# Mutating an antibody Fv against C. elegans R07B1.6

The target was the uncharacterized protein R07B1.6 from Caenorhabditis elegans: MHLFFAHILAVSIVVRITDSCAATSGTTTTTIAPTTCTTCTTDLIGIVTGNDGDMTPTSAITADANGCSVITYTCERTPVVATDVVLITFYSDSQNPTDVGTENGVGTANVVMNCVNGQWVKEGIVINDVECQIIT

The starting Fv, numbered sequentially along each chain, was: VH: EVQLVESGGGLVQPGGSLRLSCAASGFTFDVSIMNWVRQAPGKGLEWVGQIKFKLLGYTTHYAESVKGRFTISRDDSKNSLYLQMNSLKTEDTAVYYCAREGHGEFSGINYWGQGTTVTVSS VL: DIVMTQTPLSLSVTPGQPASISCKSSQSLLKDGRRTLLNWVLQKPGQSPQRLIYEVSKRFSGVPDRFSGSGSGTDFTLKISRVEAEDVGVYYCMQNLNLYTFGQGTKLEIK

Backbone model:
């Protein structure tokens, strides 16, 4: 198995240049592996607390069609209250709101982020914090 | 990346009307609370009013000095905020800023446009 | 309405020297026994206002650490430990406990 790796150019390693095959069945080496898109953990996301309506969201990590990790944060009361206004705010830096985005819903809301180069990313922005709020 | 661009300012006589617009980009407008803030020539900042987003009922609040004369509205499909100003007075002469609130911990007015100038004079 | 009163209204400072601006609110800005909702905003000459400090003492990203805020209850202070030429402008305190109210502004100039 052979992983030809040309996609880790952004790293200061820069030594080798390759990617995916393809291959066969089997399988592997380094190849292609989208190894830097499978390394993200929930510990990379801080949960903001202390504001009105804050609660702790739940999370789940799954894989996308390419095998890269995806995290979904879900904001809802247990059991779900169908009349709740629910917000999930995501931050690049919770001390600097310029990168803030928000998902919303009635009763429940969720946000989906992709693992890219060892970081959780949404719409091209690295996300480091999440805040779940129930607004009544 | 957040951009707020005001337009519609100009010269108007007392008793006249004017409609300001603010084009928003670089953030999720339809879940953002939006504000208007003004600054008379040589004076300080004065909050004018706010409008909440759809899930919060589009509720508005106004400073007492403009209540009944100014109306804030929004069009989420166009990412646009509006200020309808009626029965204008000379003391309404100011630069008008479109402003966005942050969320959660940063719920103050944290993002400002470049402003549009309204001059009310006879 | 919550009235915000700033002093002084104008301040002229030699470069490298400290500056201090006072802000008093007509009522406590404490929310839920936990957060004090007092902010500082800077408007440089010819520019729109920009955020500086929130929750009394927390700096927004990119704000130099020579800016510090302090206070509690109704009395608040913004300090600049060593004033630089780029610090000129008008400084406003702003409350966000009940809608928004600004202080009158303090104009900082270099002499």
């Amino acid at each position: 198995m052979h992983l030809f790796f040309a996609h880790i150019l952004a790293v200061s390693i820069v030594v080798r240049i390759t990617d995916s095959c393809a291959a066969t069945s089997g399988t592997t080496t380094t190849t292609i592996a989208p190894t830097t898109c499978t390394t993200c953990t929930t510990d990379l996301i801080g949960i903001v607390t202390g504001n009105d309506g804050d609660m702790t969201p739940t999370s789940a990590i799954t894989a996308d069609a390419n095998g890269c990790s995806v995290i979904t944060y879900t904001c809802e009361r247990t059991p779900v209250v169908a009349t709740d206004v629910v917000l999930i705010t995501f931050y690049s830096d919770s001390q600097n709101p310029t990168d803030v985005g928000t998902e919303n819903g009635v009763g429940t809301a969720n946000v989906v982020m992709n693992c890219v180069n060892g970081q959780w990313v949404k719409e091209g922005i690295v996300i480091n914090d999440v805040e779940c709020q129930i607004i009544t | 990346e957040v951009q707020l661009v005001e337009s519609g300012g100009g010269l108007v006589q007392p008793g006249g009307s004017l409609r300001l617009s603010c084009a928003a980009s670089g953030f999720t407008f339809d879940v953002s609370i939006m504000n208007w803030v003004r600054q008379a020539p040589g004076k300080g900042l004065e909050w004018v009013g706010q409008i909440k987003f759809k899930l919060l009922g589009y509720t508005t609040h106004y400073a007492e000095s403009v209540k009944g004369r100014f109306t804030i509205s929004r069009d989420d499909s166009k990412n646009s905020l509006y200020l309808q100003m009626n029965s204008l007075k000379t003391e309404d002469t100011a630069v008008y800023y479109c402003a966005r609130e942050g969320h959660g911990e940063f719920s103050g007015i944290n993002y400002w446009g470049q402003g549009t100038t309204v001059t009310v004079s006879s | 309405d919550i009235v915000m009163t700033q002093t002084p209204l104008s301040l002229s400072v030699t470069p490298g020297q400290p500056a201090s601006i006072s802000c008093k609110s007509s009522q406590s800005l404490l929310k839920d026994g936990r957060r004090t909702l007092l902010n500082w905003v800077l408007q440089k000459p010819g520019q729109s206002p920009q955020r500086l400090i929130y929750e009394v003492s927390k700096r927004f990203s990119g704000v130099p650490d020579r800016f510090s805020g302090s206070g509690s209850g109704t009395d608040f202070t913004l300090k600049i430990s060593r004033v630089e030429a780029e610090d000129v402008g008008v400084y406003y305190c702003m409350q966000n406990l009940n809608l928004y109210t600004f202080g009158q502004g303090t104009k900082l100039e270099i002499k």

All structures and binding effects here were inferred from computer predictions of the interface, and none was measured.

## The heavy chain's third loop

Trial 1 made heavy F106S in CDR-H3. The starting Fv could not be placed reliably on the target, so heavy Phe106 had no identifiable partners. The mutation was predicted to leave binding just as poor. Placement remained uncertain with serine, and the starting design stayed as the reference, the best design so far.

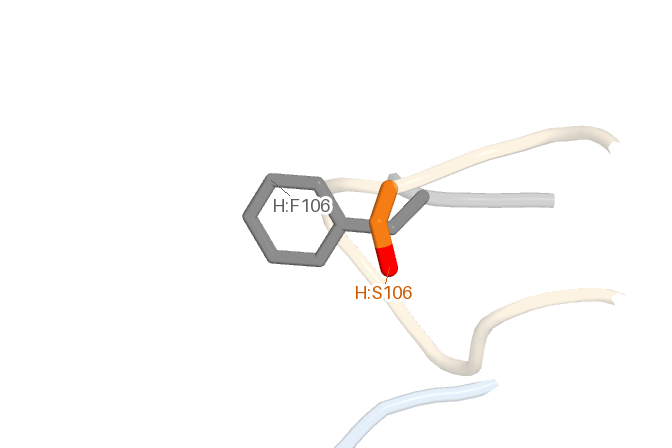
Heavy F106S, with the old binder overlaid on the new pose, has the old side chain in gray and the new in orange, while no target residue (blue in the close-ups) is near enough to draw. Dashes in these pictures mark polar contacts in a single prediction; the text follows the consensus of the predictions, so the two can differ.

Trial 2 changed the adjacent residue with heavy E105A; the glutamate likewise had no assignable contacts. This was predicted to improve binding greatly, and the mutant became the reference. The Fv now took a defined position, with the backbone of heavy Ala105 hydrogen-bonded to target Tyr91 and Glu131. Glutamate has the same backbone, so its side chain was the likely obstacle, bringing a negative charge toward an acidic part of the target.

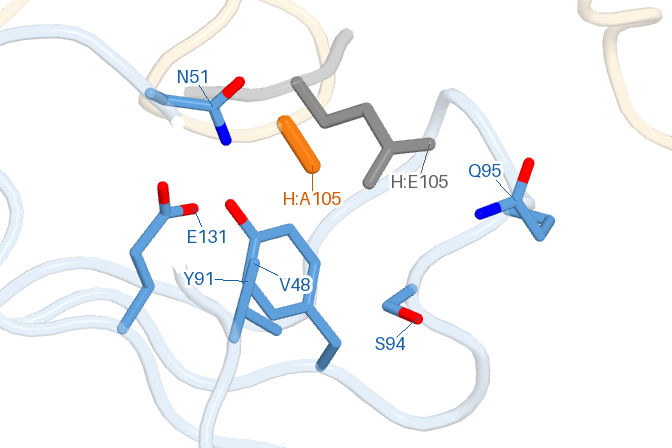
Heavy E105A is shown with target Val48, Tyr91, Ser94 and Glu131.

## The light chain's first loop and CDR-H3

Trial 3 made light R35A in CDR-L1. The arginine had rested against target Asn51, hydrogen-bonded to it and formed a salt bridge with target Asp52. The mutation was predicted to impair binding and was dropped. Alanine held no lasting contact, and light Lys31 and heavy Leu56 lost their packing on target Asp52 and Ile135, respectively. New heavy-chain contacts near the target's N-terminus apparently did not compensate. Alanine was probably too short to reach the target loop.

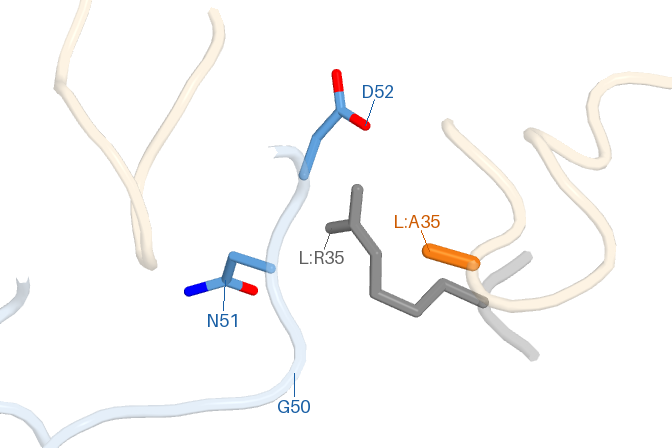
Light R35A is shown beside target Gly50, Asn51 and Asp52.

Trial 4 combined heavy A105R, heavy F106L and light D32S. Heavy Ala105 had offered its backbone hydrogen bonds, heavy Phe106 had lain against target Tyr91 and the stretch from Ser94 to Pro97, and light Asp32 had sat near target Asp52. A large improvement in binding was predicted, and all three mutations entered the reference.

Heavy Arg105 kept the backbone bond to target Glu131, packed against Val48 and Ser94, and hydrogen-bonded to Ser94. Heavy Leu106 covered much the same surface as phenylalanine, while light Ser32 made no persistent contact. Both the arginine's reach and the removal of repulsion between two aspartates could have helped, but this trial could not separate the contributions.

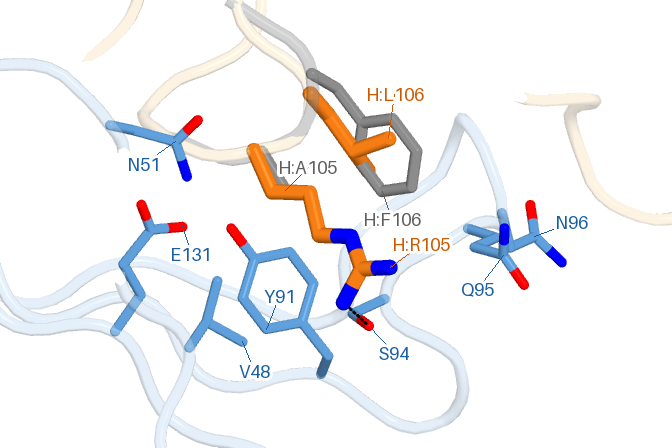
Heavy A105R and F106L are shown among target Val48, Tyr91, Ser94, Gln95, Asn96 and Glu131.

Trial 5 made heavy R105A alone, removing the side chain that touched target Val48 and Ser94. The reversal was predicted to impair binding, so arginine stayed. Alanine bonded through its backbone to target Tyr91 and Glu131 and leaned on Tyr91, but did not reach Val48 or Ser94. Several hydrogen bonds gained elsewhere did not make up the difference, which suggested that the arginine side chain had contributed in its own right to trial 4.

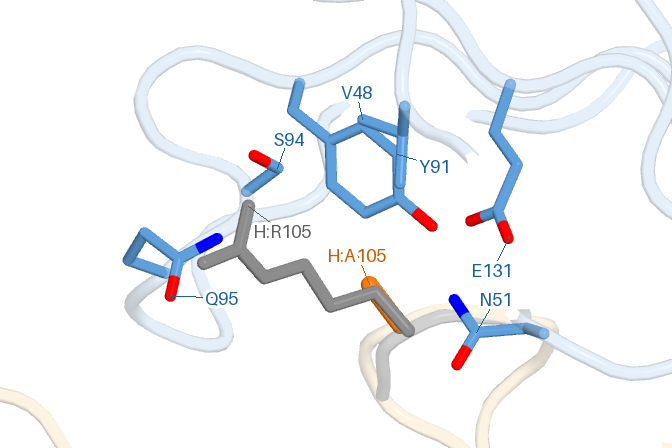
Heavy R105A is shown with target Val48, Tyr91, Ser94 and Glu131.

Trial 6 introduced light R35K, again replacing the arginine that engaged target Asn51 and Asp52. Lysine was predicted to improve binding and was carried forward. It kept the hydrogen bond and packing with Asn51 without the salt bridge to Asp52, and heavy Thr28 gained a hydrogen bond to the backbone of target Thr102. Together with trial 3, this suggested that a long, positive side chain reaching Asn51 mattered more than that salt bridge. The local contacts did not explain why lysine surpassed arginine.

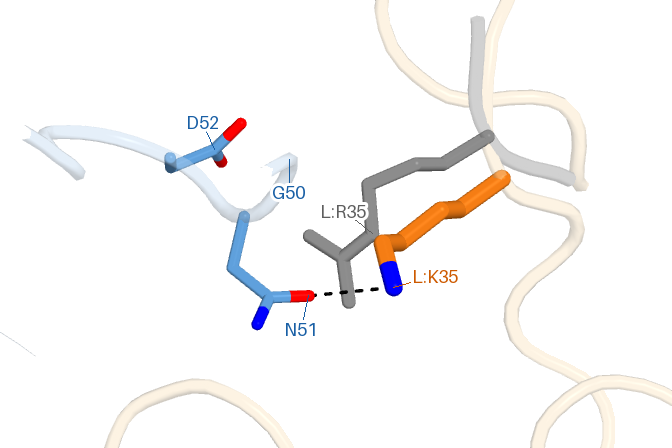
Light R35K is shown beside target Gly50, Asn51 and Asp52.

## The heavy chain's first and third loops

Trial 7 brought together heavy T28Y, R105A and L106F. In the reference, heavy Thr28 bonded to target Thr102; heavy Arg105 touched target Val48 and Ser94 besides making its backbone bonds; and heavy Leu106 lay against target Tyr91, Ser94, Gln95 and Pro97. The set was predicted to impair binding, and none of it was kept.

Heavy Tyr28 packed against target Phe90, Gly101, Thr102 and Glu123, with a hydrogen bond to the last, and heavy Phe106 added target Asn96. Heavy Ala105 again fell short of target Val48 and Ser94. Given trial 5, losing the arginine was a plausible cause, although the other mutations could have shared the blame. Extra contacts did not guarantee a better design.

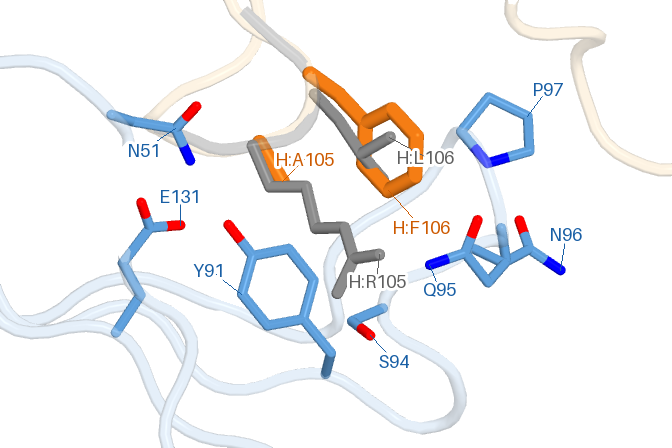
Heavy R105A and L106F are shown with target Tyr91, Ser94, Gln95, Asn96, Pro97 and Glu131.

Trial 8 made heavy G108T at a CDR-H3 glycine with no stable target contact. The prediction was a slight improvement in binding, and threonine joined the reference. It had no regular partner on the target either, but nearby heavy Leu106 gained packing against target Thr98. Threonine allows fewer backbone conformations than glycine, so it may have acted indirectly by shaping the loop.

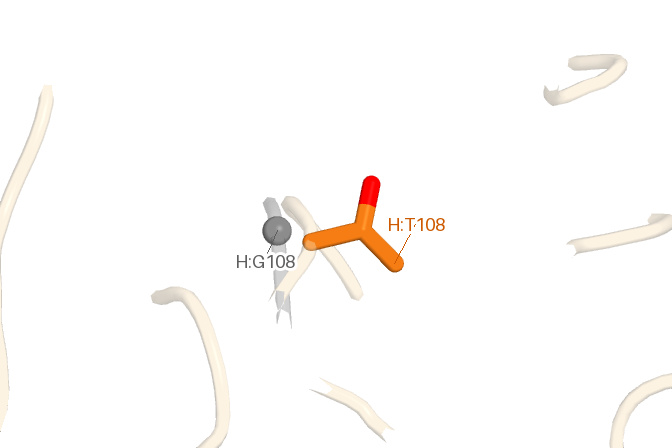
Heavy G108T is shown with no target residue close enough to draw.

## Arginines in the light loops and CDR-H3

Trial 9 made light R34G, removing an arginine that formed a salt bridge with target Asp52. Predicted binding was essentially unchanged, and the reference stood. Glycine made no sustained contact, while light Lys35 picked up target Gly50. The bridge appeared dispensable, perhaps because a surface ion pair gains little over leaving both charges in water.

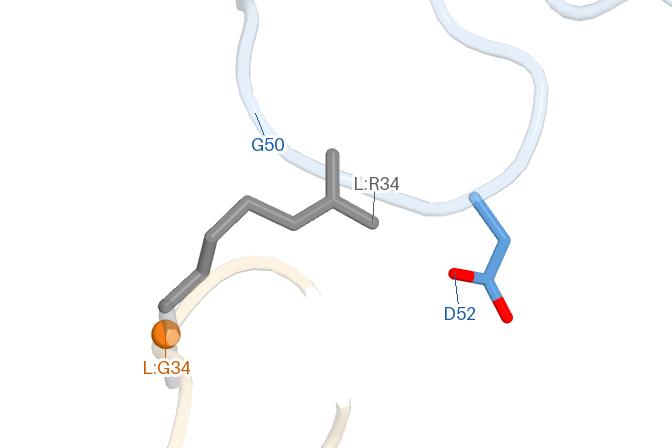
Light R34G is shown near target Gly50 and Asp52.

Trial 10 altered CDR-H3 with heavy G104N, R105H and N110R. Heavy Gly104 had made a backbone hydrogen bond to target Gln133, and heavy Asn110 had only grazed target Asp99. By now, heavy Arg105 packed against target Val48, Tyr91 and Pro97, formed a salt bridge with Asp129 and retained its backbone bond to Glu131. These mutations were predicted to impair binding severely and were discarded.

The Fv no longer had a dependable placement, so there were no new contacts to interpret. Histidine is shorter than arginine and mostly neutral, and asparagine might have crowded the backbone's close approach to the target, but no single mutation could be held responsible.

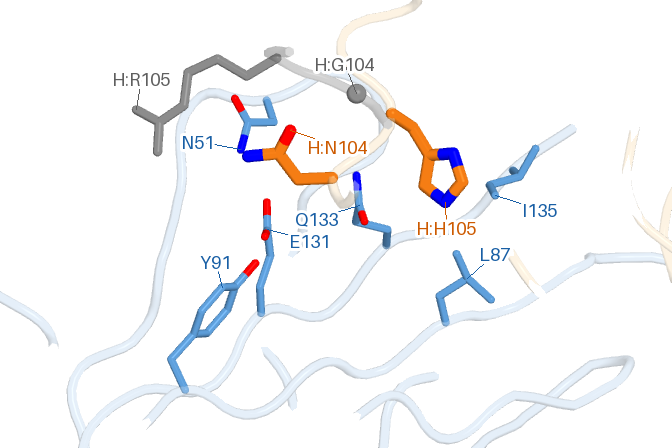
Heavy G104N and R105H are shown with the old binder overlaid on the new pose, near target Leu87, Tyr91, Glu131, Gln133 and Ile135.

Trial 11 made light R59S in CDR-L2, where the arginine's backbone hydrogen-bonded to target Asn96. The mutation was predicted to have little effect on binding and was not adopted. Serine made the same bond, probably because a backbone interaction asked little of this side chain.

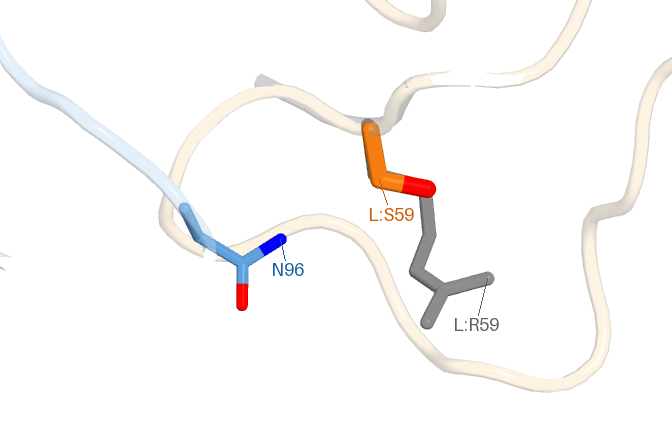
Light R59S is shown beside target Asn96.

## The heavy loops along the target's strands

Trial 12 made heavy T28S in CDR-H1, where the threonine now only brushed target Thr102. Binding was predicted to stay about the same, and the reference kept threonine. Serine skimmed target Gly101 and Thr102, suggesting that the missing methyl group mattered little at so marginal a contact.

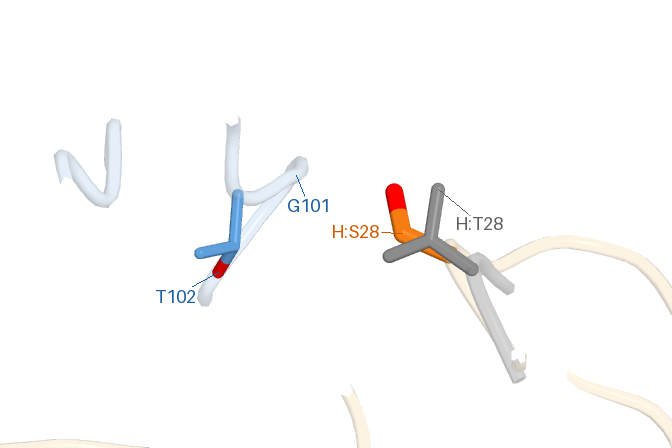
Heavy T28S is shown near target Gly101 and Thr102.

Trial 13 made heavy R105M, replacing the arginine that lay across target Val48, Tyr91 and Pro97 and paired with Asp129. Methionine was predicted to impair binding, leaving the reference as it was. It preserved that packing and the backbone bond to target Glu131, but could not form the salt bridge. Light Lys35 also lost its packing on target Asn51, though that had happened without evident cost in trials 11 and 12. Charge was therefore the likelier explanation, consistent with arginine outperforming neutral methionine and alanine, and alanine far outperforming glutamate.

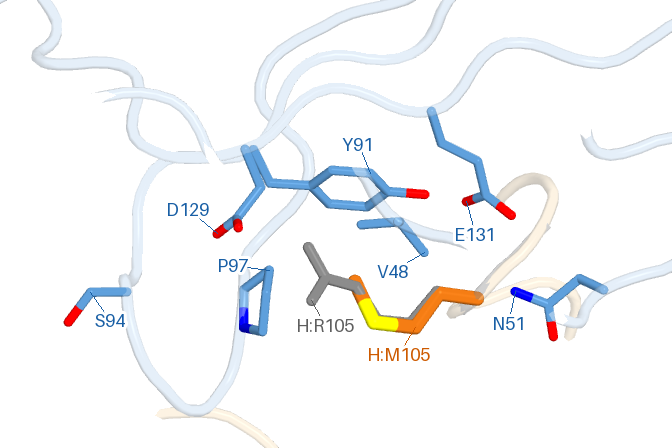
Heavy R105M is shown with target Val48, Tyr91, Pro97, Asp129 and Glu131.

Trial 14 made heavy I33Y at a CDR-H1 isoleucine that had no consistent contact with the target. It was predicted to improve binding slightly and was kept. Tyrosine just reached target Ile135, heavy Phe53 gained packing against target Val85, and heavy His103 lost its packing on target Thr102. The larger ring may have adjusted the fit against this hydrophobic patch.

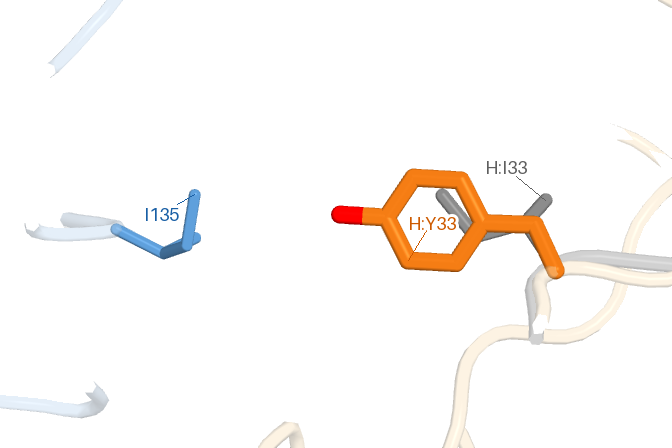
Heavy I33Y is shown beside target Ile135.

## The whole interface

The best design came from trial 14 and carried heavy I33Y, E105R, F106L and G108T with light D32S and R35K. Its interface was modelled with confidence, and the mutations together were predicted to improve binding greatly over the start.

Its sequence was: VH: EVQLVESGGGLVQPGGSLRLSCAASGFTFDVSYMNWVRQAPGKGLEWVGQIKFKLLGYTTHYAESVKGRFTISRDDSKNSLYLQMNSLKTEDTAVYYCAREGHGRLSTINYWGQGTTVTVSS VL: DIVMTQTPLSLSVTPGQPASISCKSSQSLLKSGRKTLLNWVLQKPGQSPQRLIYEVSKRFSGVPDRFSGSGSGTDFTLKISRVEAEDVGVYYCMQNLNLYTFGQGTKLEIK

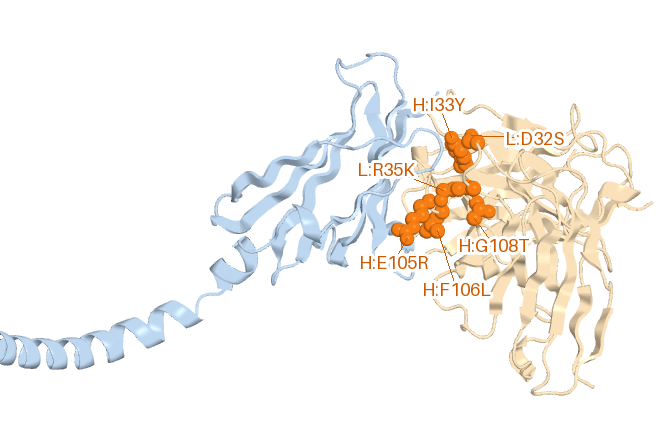
The final complex is shown with the target in pale blue, the binder in pale orange and the side chains that differ from the start as orange spheres.

The predictions favored an interface centered on CDR-H3, where heavy His103, Gly104 and Arg105 made backbone hydrogen bonds to the target's strands at Tyr91, Gln133 and Glu131. Heavy position 105 did best with a long, positive side chain that could lie across target Val48, Tyr91 and Pro97 and pair with Asp129. Alongside it, hydrophobic heavy Leu106 covered target Tyr91, Thr98 and Asp99, and heavy Arg100 formed a salt bridge with that aspartate.

On the flanks, hydrophobic heavy Phe53, Leu55 and Leu56 met target Val85, Leu87, Val106 and Ile135, heavy Val31 rested on target Thr102 and Asn104, and light Lys31 paired with target Asp52, although none of these positions was varied. At light position 35, the predictions preferred a lysine reaching target Asn51.

They disfavored glutamate at heavy 105, trading the arginine there for alanine or methionine, shortening light 35 to alanine, and the combined heavy G104N, R105H and N110R. Light positions 34 and 59 and heavy position 28 tolerated smaller residues with little change in predicted binding.